The target is an Immunity protein 52 domain-containing protein, with the sequence: MSITNPQVIDIWVIPTWEPSNIVLIISDHLEWGDKAQQGEHLQLLQDKINTYVAFIESGEIYTEIPGALGKSPLIRINGLYELPEQGEFFIDRAAEVLKEVGIRLEFVLDENETIRNM

The starting binder is a nanobody of 125 residues: DVQLVESGGGLVQAGGSLRLSCAASGFIFSSWDMYWGRQAPGKGREWVSGINSSSGSTAYASSVKGRFTISRDNAKNTLYLQMNNLKPEDTALYYCAKLGLGYDSDGELTMDSYWGQGTQVTVSS

Here is the predicted structure of the unmutated complex.
């Protein structure tokens, strides 16, 4: 389960304090490195996001997670390392365009154990 | 104008094979992830297979894994689905799709959800 396996949905959660949401979690364990490595990392992230979008847009989400019906999808990236500048630009733009189809996207730095399972 | 035109469907006996094609135009094919889906009579849409634009990595629904192979030829703007060992439960309208995030001709990150009209596959016992 991770960003390096782009064909897999890592984790999903329906949060108890926000039961109108279905949260699909991407686990991103990779360091960002130099500019070439950042570009490769962003491509892996885009591929993973697209797998999650296809899961939602095809309707497979409602077959696999019947409780997701009627809930707002949120794709959350749990990263171990802070986004570099070009990572921030990518996430901001991706979040903007996904919002137009009713899908929220966010990045969370996973050094805070209290966000686990949310 | 985005166009996705599927072909290669037909009537085949169980255990047989078919190869589907999807001719794409109106967008930079090599920049977009591509997918196959299907819809059996009286059922909802089902995701079948996907292929990345960048890595060529593939994914399959468990019901078809080991029997179906997705591939793409970016030079010909064509997506393929090789279907082997076909079963009656594979009977469906098969369509290709351009889904998710990608870059348009101006280099801008965009989102799309476009489905072809489909080609019928009927597997008889």

The site is mostly helical. One stretch of the target presents polar Gln43, Gln46, Asp47, Asn50, Thr51, Glu57 and Ser58 around nonpolar Ile49, Val53 and Ala54. A second offers Phe90, Ala94, Val97, Leu98 and Val101 beside Arg93, and a loop adds Pro6 and Gln7.

All structures here are computed, so every effect on binding is a prediction and not a measurement. Residues are numbered sequentially along each chain, without an antibody numbering scheme. Each round changes the current lead, the best binder so far, which at first is the starting design.

In round 1, what does G100T + M111I do in CDR3, the binder's third binding loop?

Result: The pair is predicted to be very harmful. In the current lead, binder Gly100 grazes target Asn50 and Val53, while binder Met111 rests against target Val97, Leu98 and Val101. Both replacements branch close to the backbone and may crowd these spots, but the variant cannot be placed reliably, and neither change can be blamed alone.

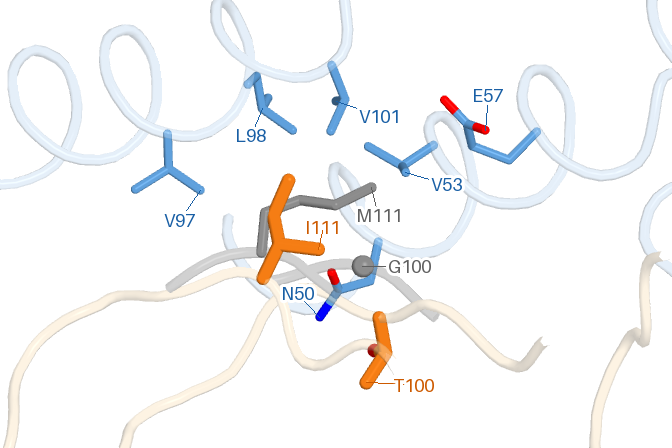
G100T + M111I near target Asn50, Val53, Val97, Leu98 and Val101, with old side chains gray, new ones orange and target residues blue. Dashes in these pictures mark polar contacts in a single prediction; the text goes by what most predictions agree on, which may be fewer bonds.

How does L99I + G100D, at two adjacent CDR3 positions, fare in round 2?

Result: It scores far below the current lead. Binder Leu99 originally lies against target Ala54, and the variant has no dependable binding geometry. Isoleucine keeps the nonpolar character in a different shape, while aspartate adds bulk and charge where there was no side chain. Either could disturb the fit.

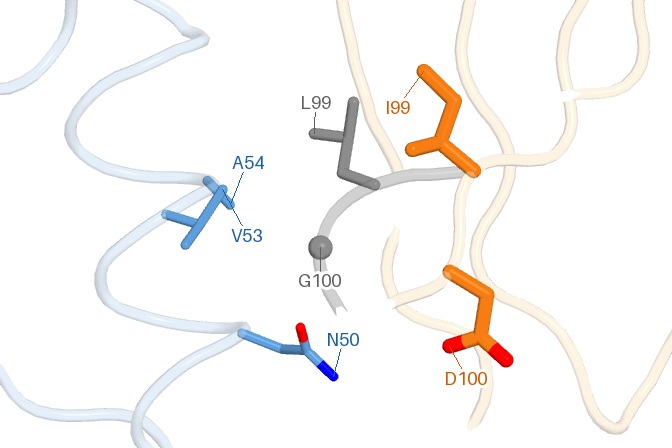
L99I + G100D beside target Asn50, Val53 and Ala54.

Round 3 makes a single change in CDR3: what follows from L109D?

Result: It is predicted to destabilize the complex severely. Binder Leu109 nestles against target Phe90, Arg93 and Ala94, and its backbone hydrogen-bonds to that arginine. An aspartate might seem a natural partner for arginine, yet no convincing arrangement emerges. The likely cost is losing nonpolar contact and pushing a charge against a greasy surface.

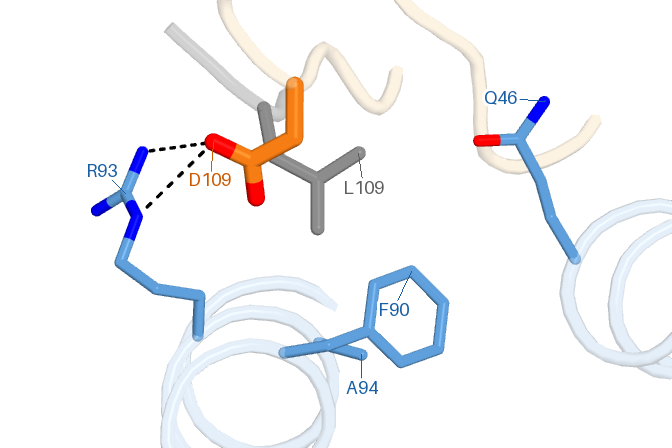
L109D among target Gln46, Phe90, Arg93 and Ala94.

What happens in round 4, when N52I puts a nonpolar side chain in CDR2?

Result: The change is predicted to be harmless but brings no gain, so it is not kept. Binder Asn52 only brushes target Asp47, whereas isoleucine sits more fully against it. Hydrocarbon offers an acidic group no polar partner, which may be why the closer contact earns nothing.

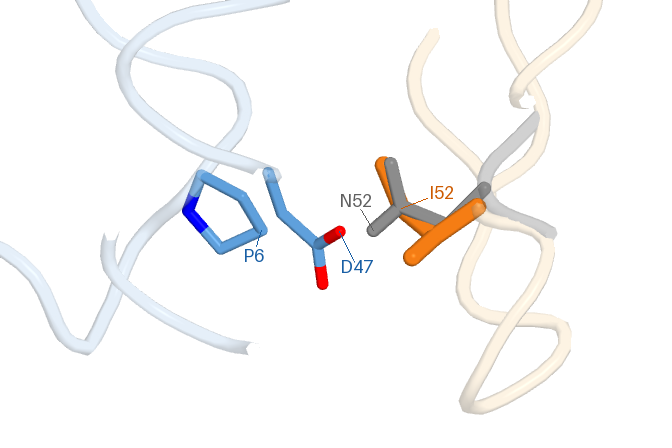
N52I next to target Pro6 and Asp47.

How does T110V + M111Y + S113R, all in CDR3, compare in round 5?

Result: It scores above the current lead and takes its place. Binder Tyr111 keeps methionine's contacts with target Val97, Leu98 and Val101, reaches target Val53 and hydrogen-bonds to target Glu57. Binder Arg113 replaces serine's hydrogen bond to that glutamate with a salt bridge. Binder Val110 stays peripheral, and framework Trp115 loses its contact with target Ser58. The broader ring and the charge pair are plausible sources of the gain, though this round cannot separate them.

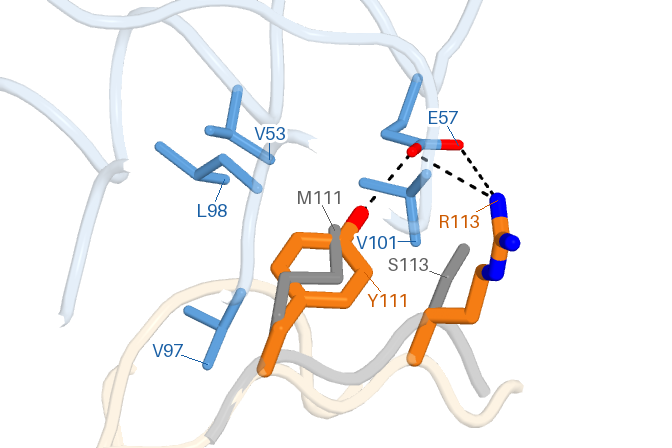
M111Y + S113R with target Val53, Glu57, Val97, Leu98 and Val101.

In round 6, what is the effect of Y35L in CDR1?

Result: The variant scores about level with the current lead, which stays. Binder Tyr35 leans on target Ala54, and the smaller leucine hardly reaches it. That contact therefore seems to contribute little.

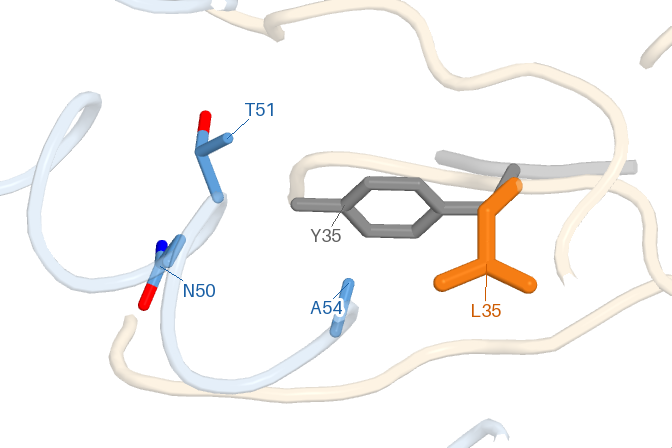
Y35L near target Asn50, Thr51 and Ala54.

Where does L99Y + L109D + V110D leave the design in round 7?

Result: It scores far below the current lead. The changes replace binder Leu99, which meets target Ala54 and Glu57, along with the well-seated Leu109 and peripheral Val110 of the same loop. The new contacts cannot be read with confidence. L109D was very harmful alone and could suffice here, so little can be concluded about its companions.

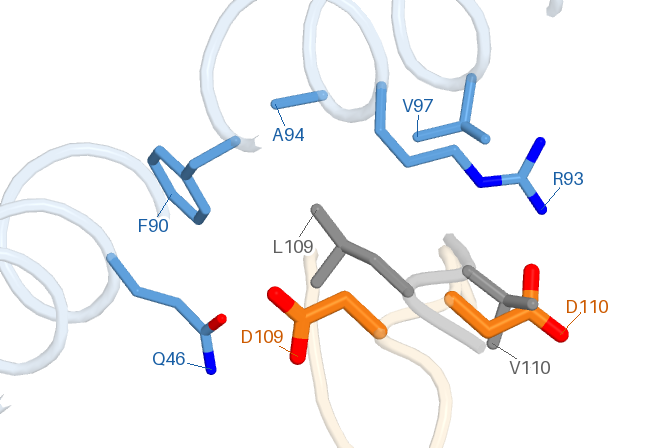
L109D + V110D beside target Phe90, Arg93, Ala94 and Val97.

Round 8 places a positive charge in CDR2: what does N52K do?

Result: It is predicted to be helpful and is carried forward. In the current lead, binder Asn52 lies against target Asp47. Lysine keeps that contact and adds hydrogen bonds to the backbone of target Asp47 and to target Thr51, while binder Ser57 gains one to target Gln7. Since isoleucine gave no benefit here, the advantage probably comes from a long side chain ending in a hydrogen-bond donor.

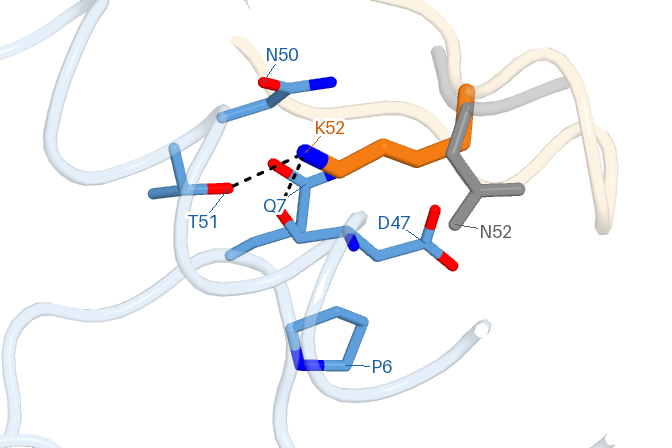
N52K with target Gln7, Asp47, Asn50 and Thr51.

What comes of reversing a CDR3 charge with E108K in round 9?

Result: The reversal is predicted to be harmless, with no advantage, and the current lead keeps glutamate. Binder Glu108 forms a salt bridge with target Arg93, whereas lysine lies along that arginine and brings like charges together. These contacts do not readily explain the tie, though a salt bridge open to water is often worth little.

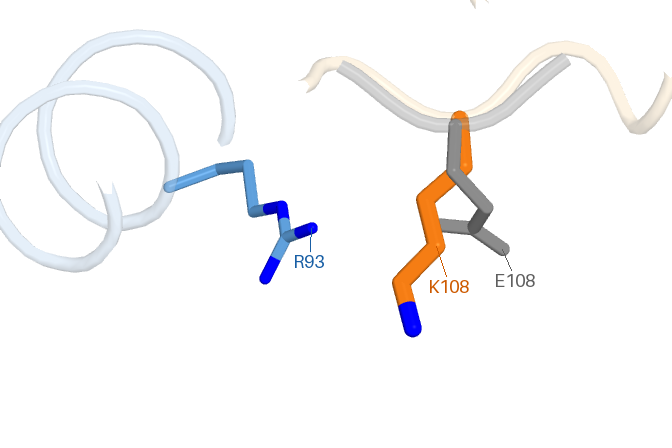
E108K alongside target Arg93.

In round 10, how does the complex respond to V110T + Y111F?

Result: The pair is predicted to stabilize the complex, and the variant becomes the current lead. Binder position 110 returns to threonine and still only skims target Val97. Binder Phe111 gives up tyrosine's hydrogen bond to target Glu57 but retains the contacts with target Val53, Val97, Leu98 and Val101, so the hydroxyl appears dispensable. A plain ring may suit this nonpolar patch better, or threonine may suit the edge of the interface.

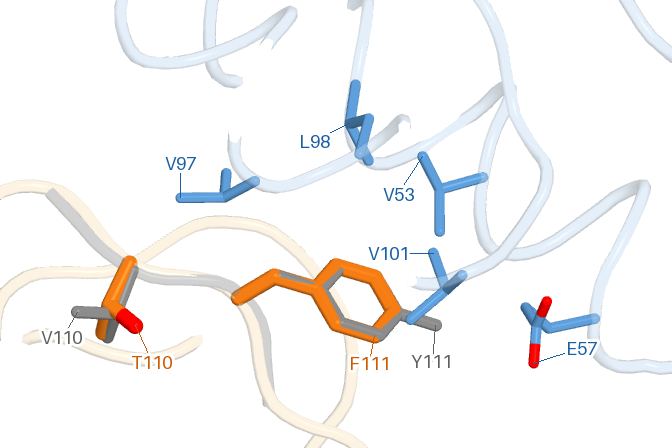
V110T + Y111F near target Val53, Glu57, Val97, Leu98 and Val101.

What does one added methyl group, G100A, do in round 11?

Result: It is predicted to be very harmful. Glycine lightly touches target Asn50 and Val53, and alanine grazes only the former. Elsewhere, binder Ser57 loses its hydrogen bonds to target Gln7, and binder Leu99 comes away from target Ala54. These wider losses suggest that even a methyl shifts the binder, either because space is tight or because the loop needs a backbone shape that glycine adopts most easily.

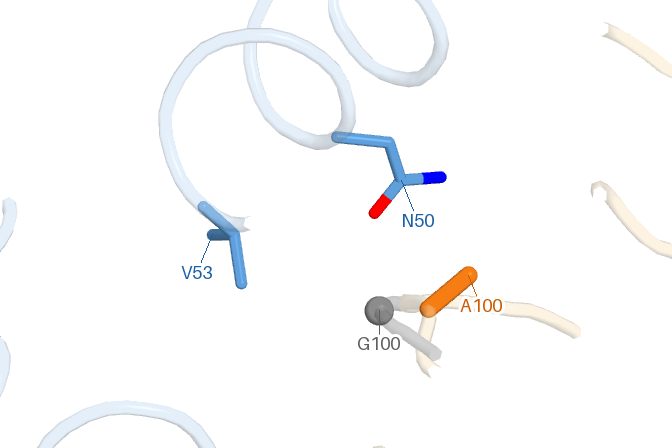
G100A beside target Asn50 and Val53.

Round 12 moves an aromatic ring within CDR3: how does L99F + F111M fare?

Result: It scores below the current lead. Binder Phe99 keeps leucine's contacts with target Ala54 and Glu57 but loses target Val53, while binder Met111 meets the same residues as the ring it replaces. Binder Leu101 gains contact with target Ala94, and binder Ser57 loses its backbone hydrogen bond to target Gln7. A poorer fit at either changed position could account for the drop.

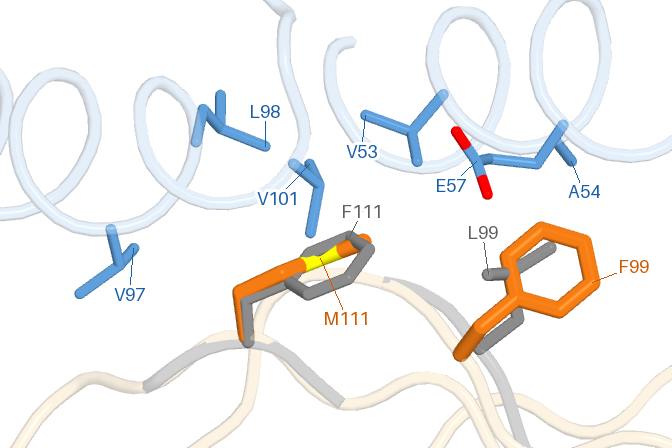
L99F + F111M with target Val53, Ala54, Glu57, Val97, Leu98 and Val101.

What is the outcome of I28T + L99S + F111M in round 13?

Result: The combination is predicted to be harmful. Binder position 28, in CDR1, makes no lasting target contact in either form. Binder Ser99 scarcely reaches the surface that leucine covered, although binder Met111 adds target Glu57 to its contacts and binder Leu101 again meets target Ala94. Lost nonpolar contact at 99 is a reasonable explanation, but F111M is shared with the previous round and may contribute to both declines.

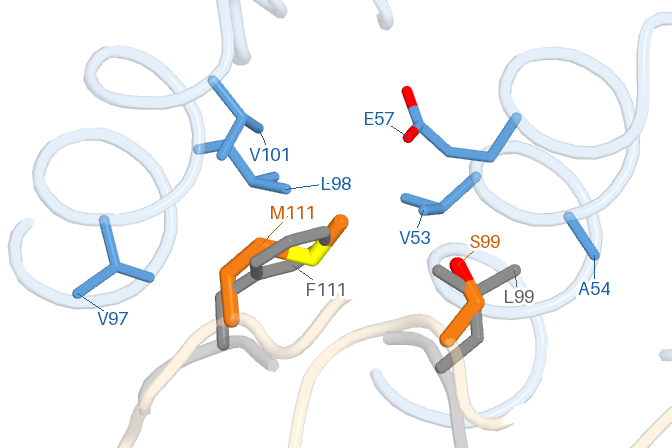
L99S + F111M among target Val53, Ala54, Glu57, Val97, Leu98 and Val101.

In round 14, what does S54N + G100L do across CDR2 and CDR3?

Result: It is predicted to destabilize the complex greatly. In the current lead, binder Ser54 touches target Gln43 and hydrogen-bonds to target Asp47. The variant finds no trustworthy placement. Given the response to alanine at binder position 100, the larger leucine is the main suspect, and the effect of S54N remains unknown.

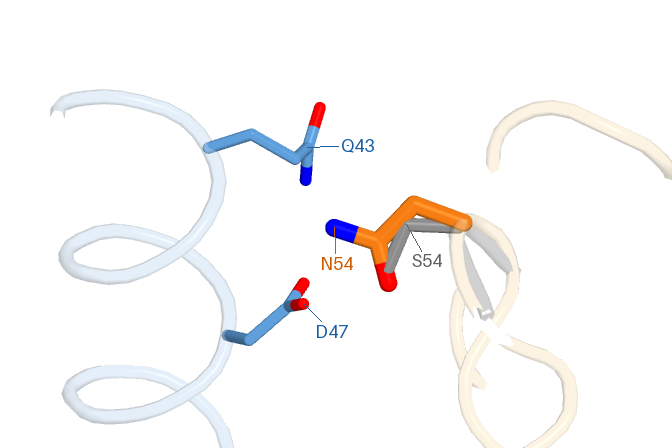
S54N near target Gln43 and Asp47, with the variant overlaid on the earlier design's pose.

How does K52R + L101N compare in round 15?

Result: The variant scores far below the current lead. Binder Leu101 sits against target Ile49 and Leu98, linking both helical stretches, while its backbone hydrogen-bonds to target Gln46 and Asn50. Polar asparagine would probably suit that nonpolar seat poorly, and arginine may not reproduce the hydrogen bonds of binder Lys52. With the changes paired and the modelled geometry uncertain, both explanations stay open.

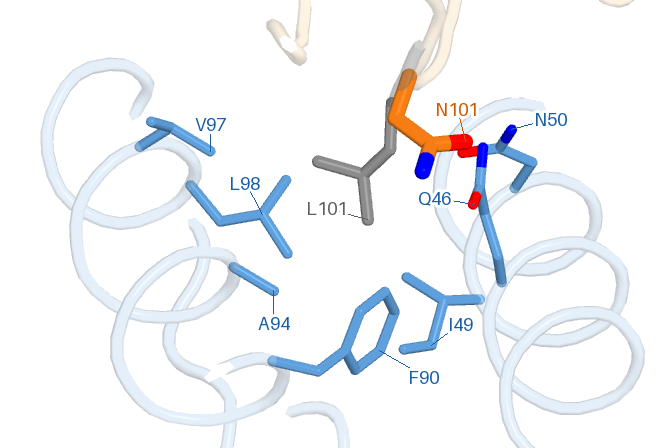
L101N superimposed on the earlier design's pose, near target Gln46, Ile49, Asn50 and Leu98.

What happens with S54T + L101F + L109Y in round 16?

Result: Together they are predicted to be very harmful. Binder Leu101 and Leu109 normally fill neighboring spots, by target Ile49 and Leu98 and by target Phe90 and Ala94. Two aromatic rings may overfill that space, and threonine adds a branch near target Gln43. No reliable complex is available to show which matters.

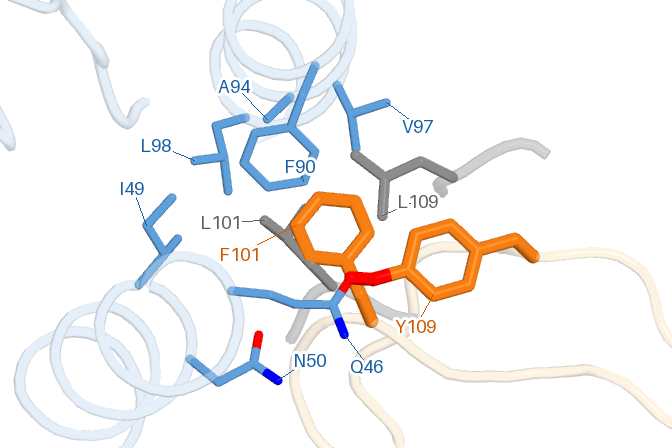
L101F + L109Y among target Ile49, Phe90, Ala94, Val97 and Leu98.

In round 17, what does L109E do on its own?

Result: It scores far below the current lead. Glutamate reaches farther than aspartate, but again the binder has no well-defined position on the target. Both acids fare badly as single changes, which suggests that leucine's fit against target Phe90, Arg93 and Ala94 is worth more than a possible charge pair.

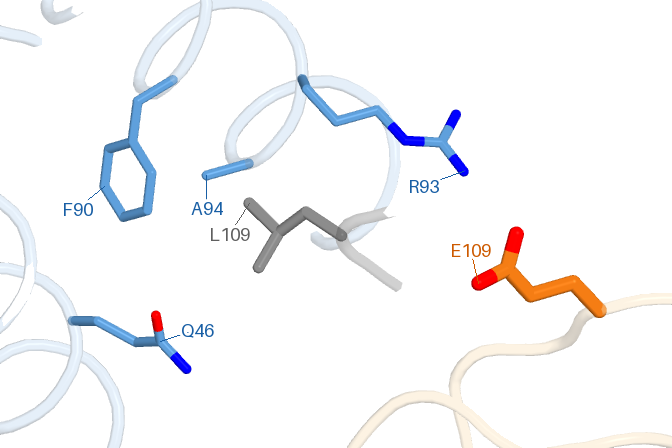
L109E placed on the earlier design's pose, beside target Phe90, Arg93 and Ala94.

The best design overall is the one from round 10, which differs from the start by N52K + M111F + S113R. It scores far above the starting design, and its predicted interface is moderately confident.

Its sequence is: DVQLVESGGGLVQAGGSLRLSCAASGFIFSSWDMYWGRQAPGKGREWVSGIKSSSGSTAYASSVKGRFTISRDNAKNTLYLQMNNLKPEDTALYYCAKLGLGYDSDGELTFDRYWGQGTQVTVSS

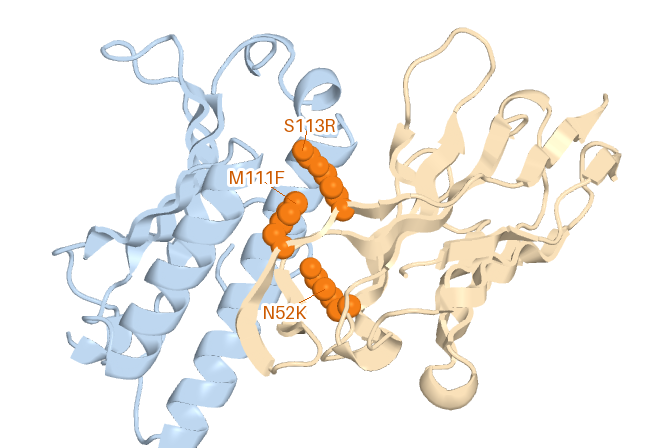
The whole final complex, with the target pale blue, the binder pale orange and side chains that differ from the start as orange spheres.

Against this target, the predictions favor a CDR3 that lays well-fitted nonpolar side chains across the helices. Binder Leu101 meets target Ile49 and Leu98, and binder Leu109 meets target Phe90, Arg93 and Ala94, with backbone hydrogen bonds supporting both. Binder Leu99 covers target Val53 and Ala54, and a phenylalanine at binder position 111 spans target Val53, Val97, Leu98 and Val101. Glycine is favored at binder position 100. The evidence is most direct for positions 100 and 109, since 99, 101 and 111 change only in combinations.

Around that core, the predictions favor long, positively charged side chains with polar partners: binder Lys52 reaching target Asp47 and Thr51 and, less certainly, binder Arg113 pairing with target Glu57. Binder positions 35 and 108 each tolerate the one replacement tried. The predictions argue against a side chain at 100 or an acid at 109, and they counsel caution with a polar residue at 101 or aromatic rings at both 101 and 109.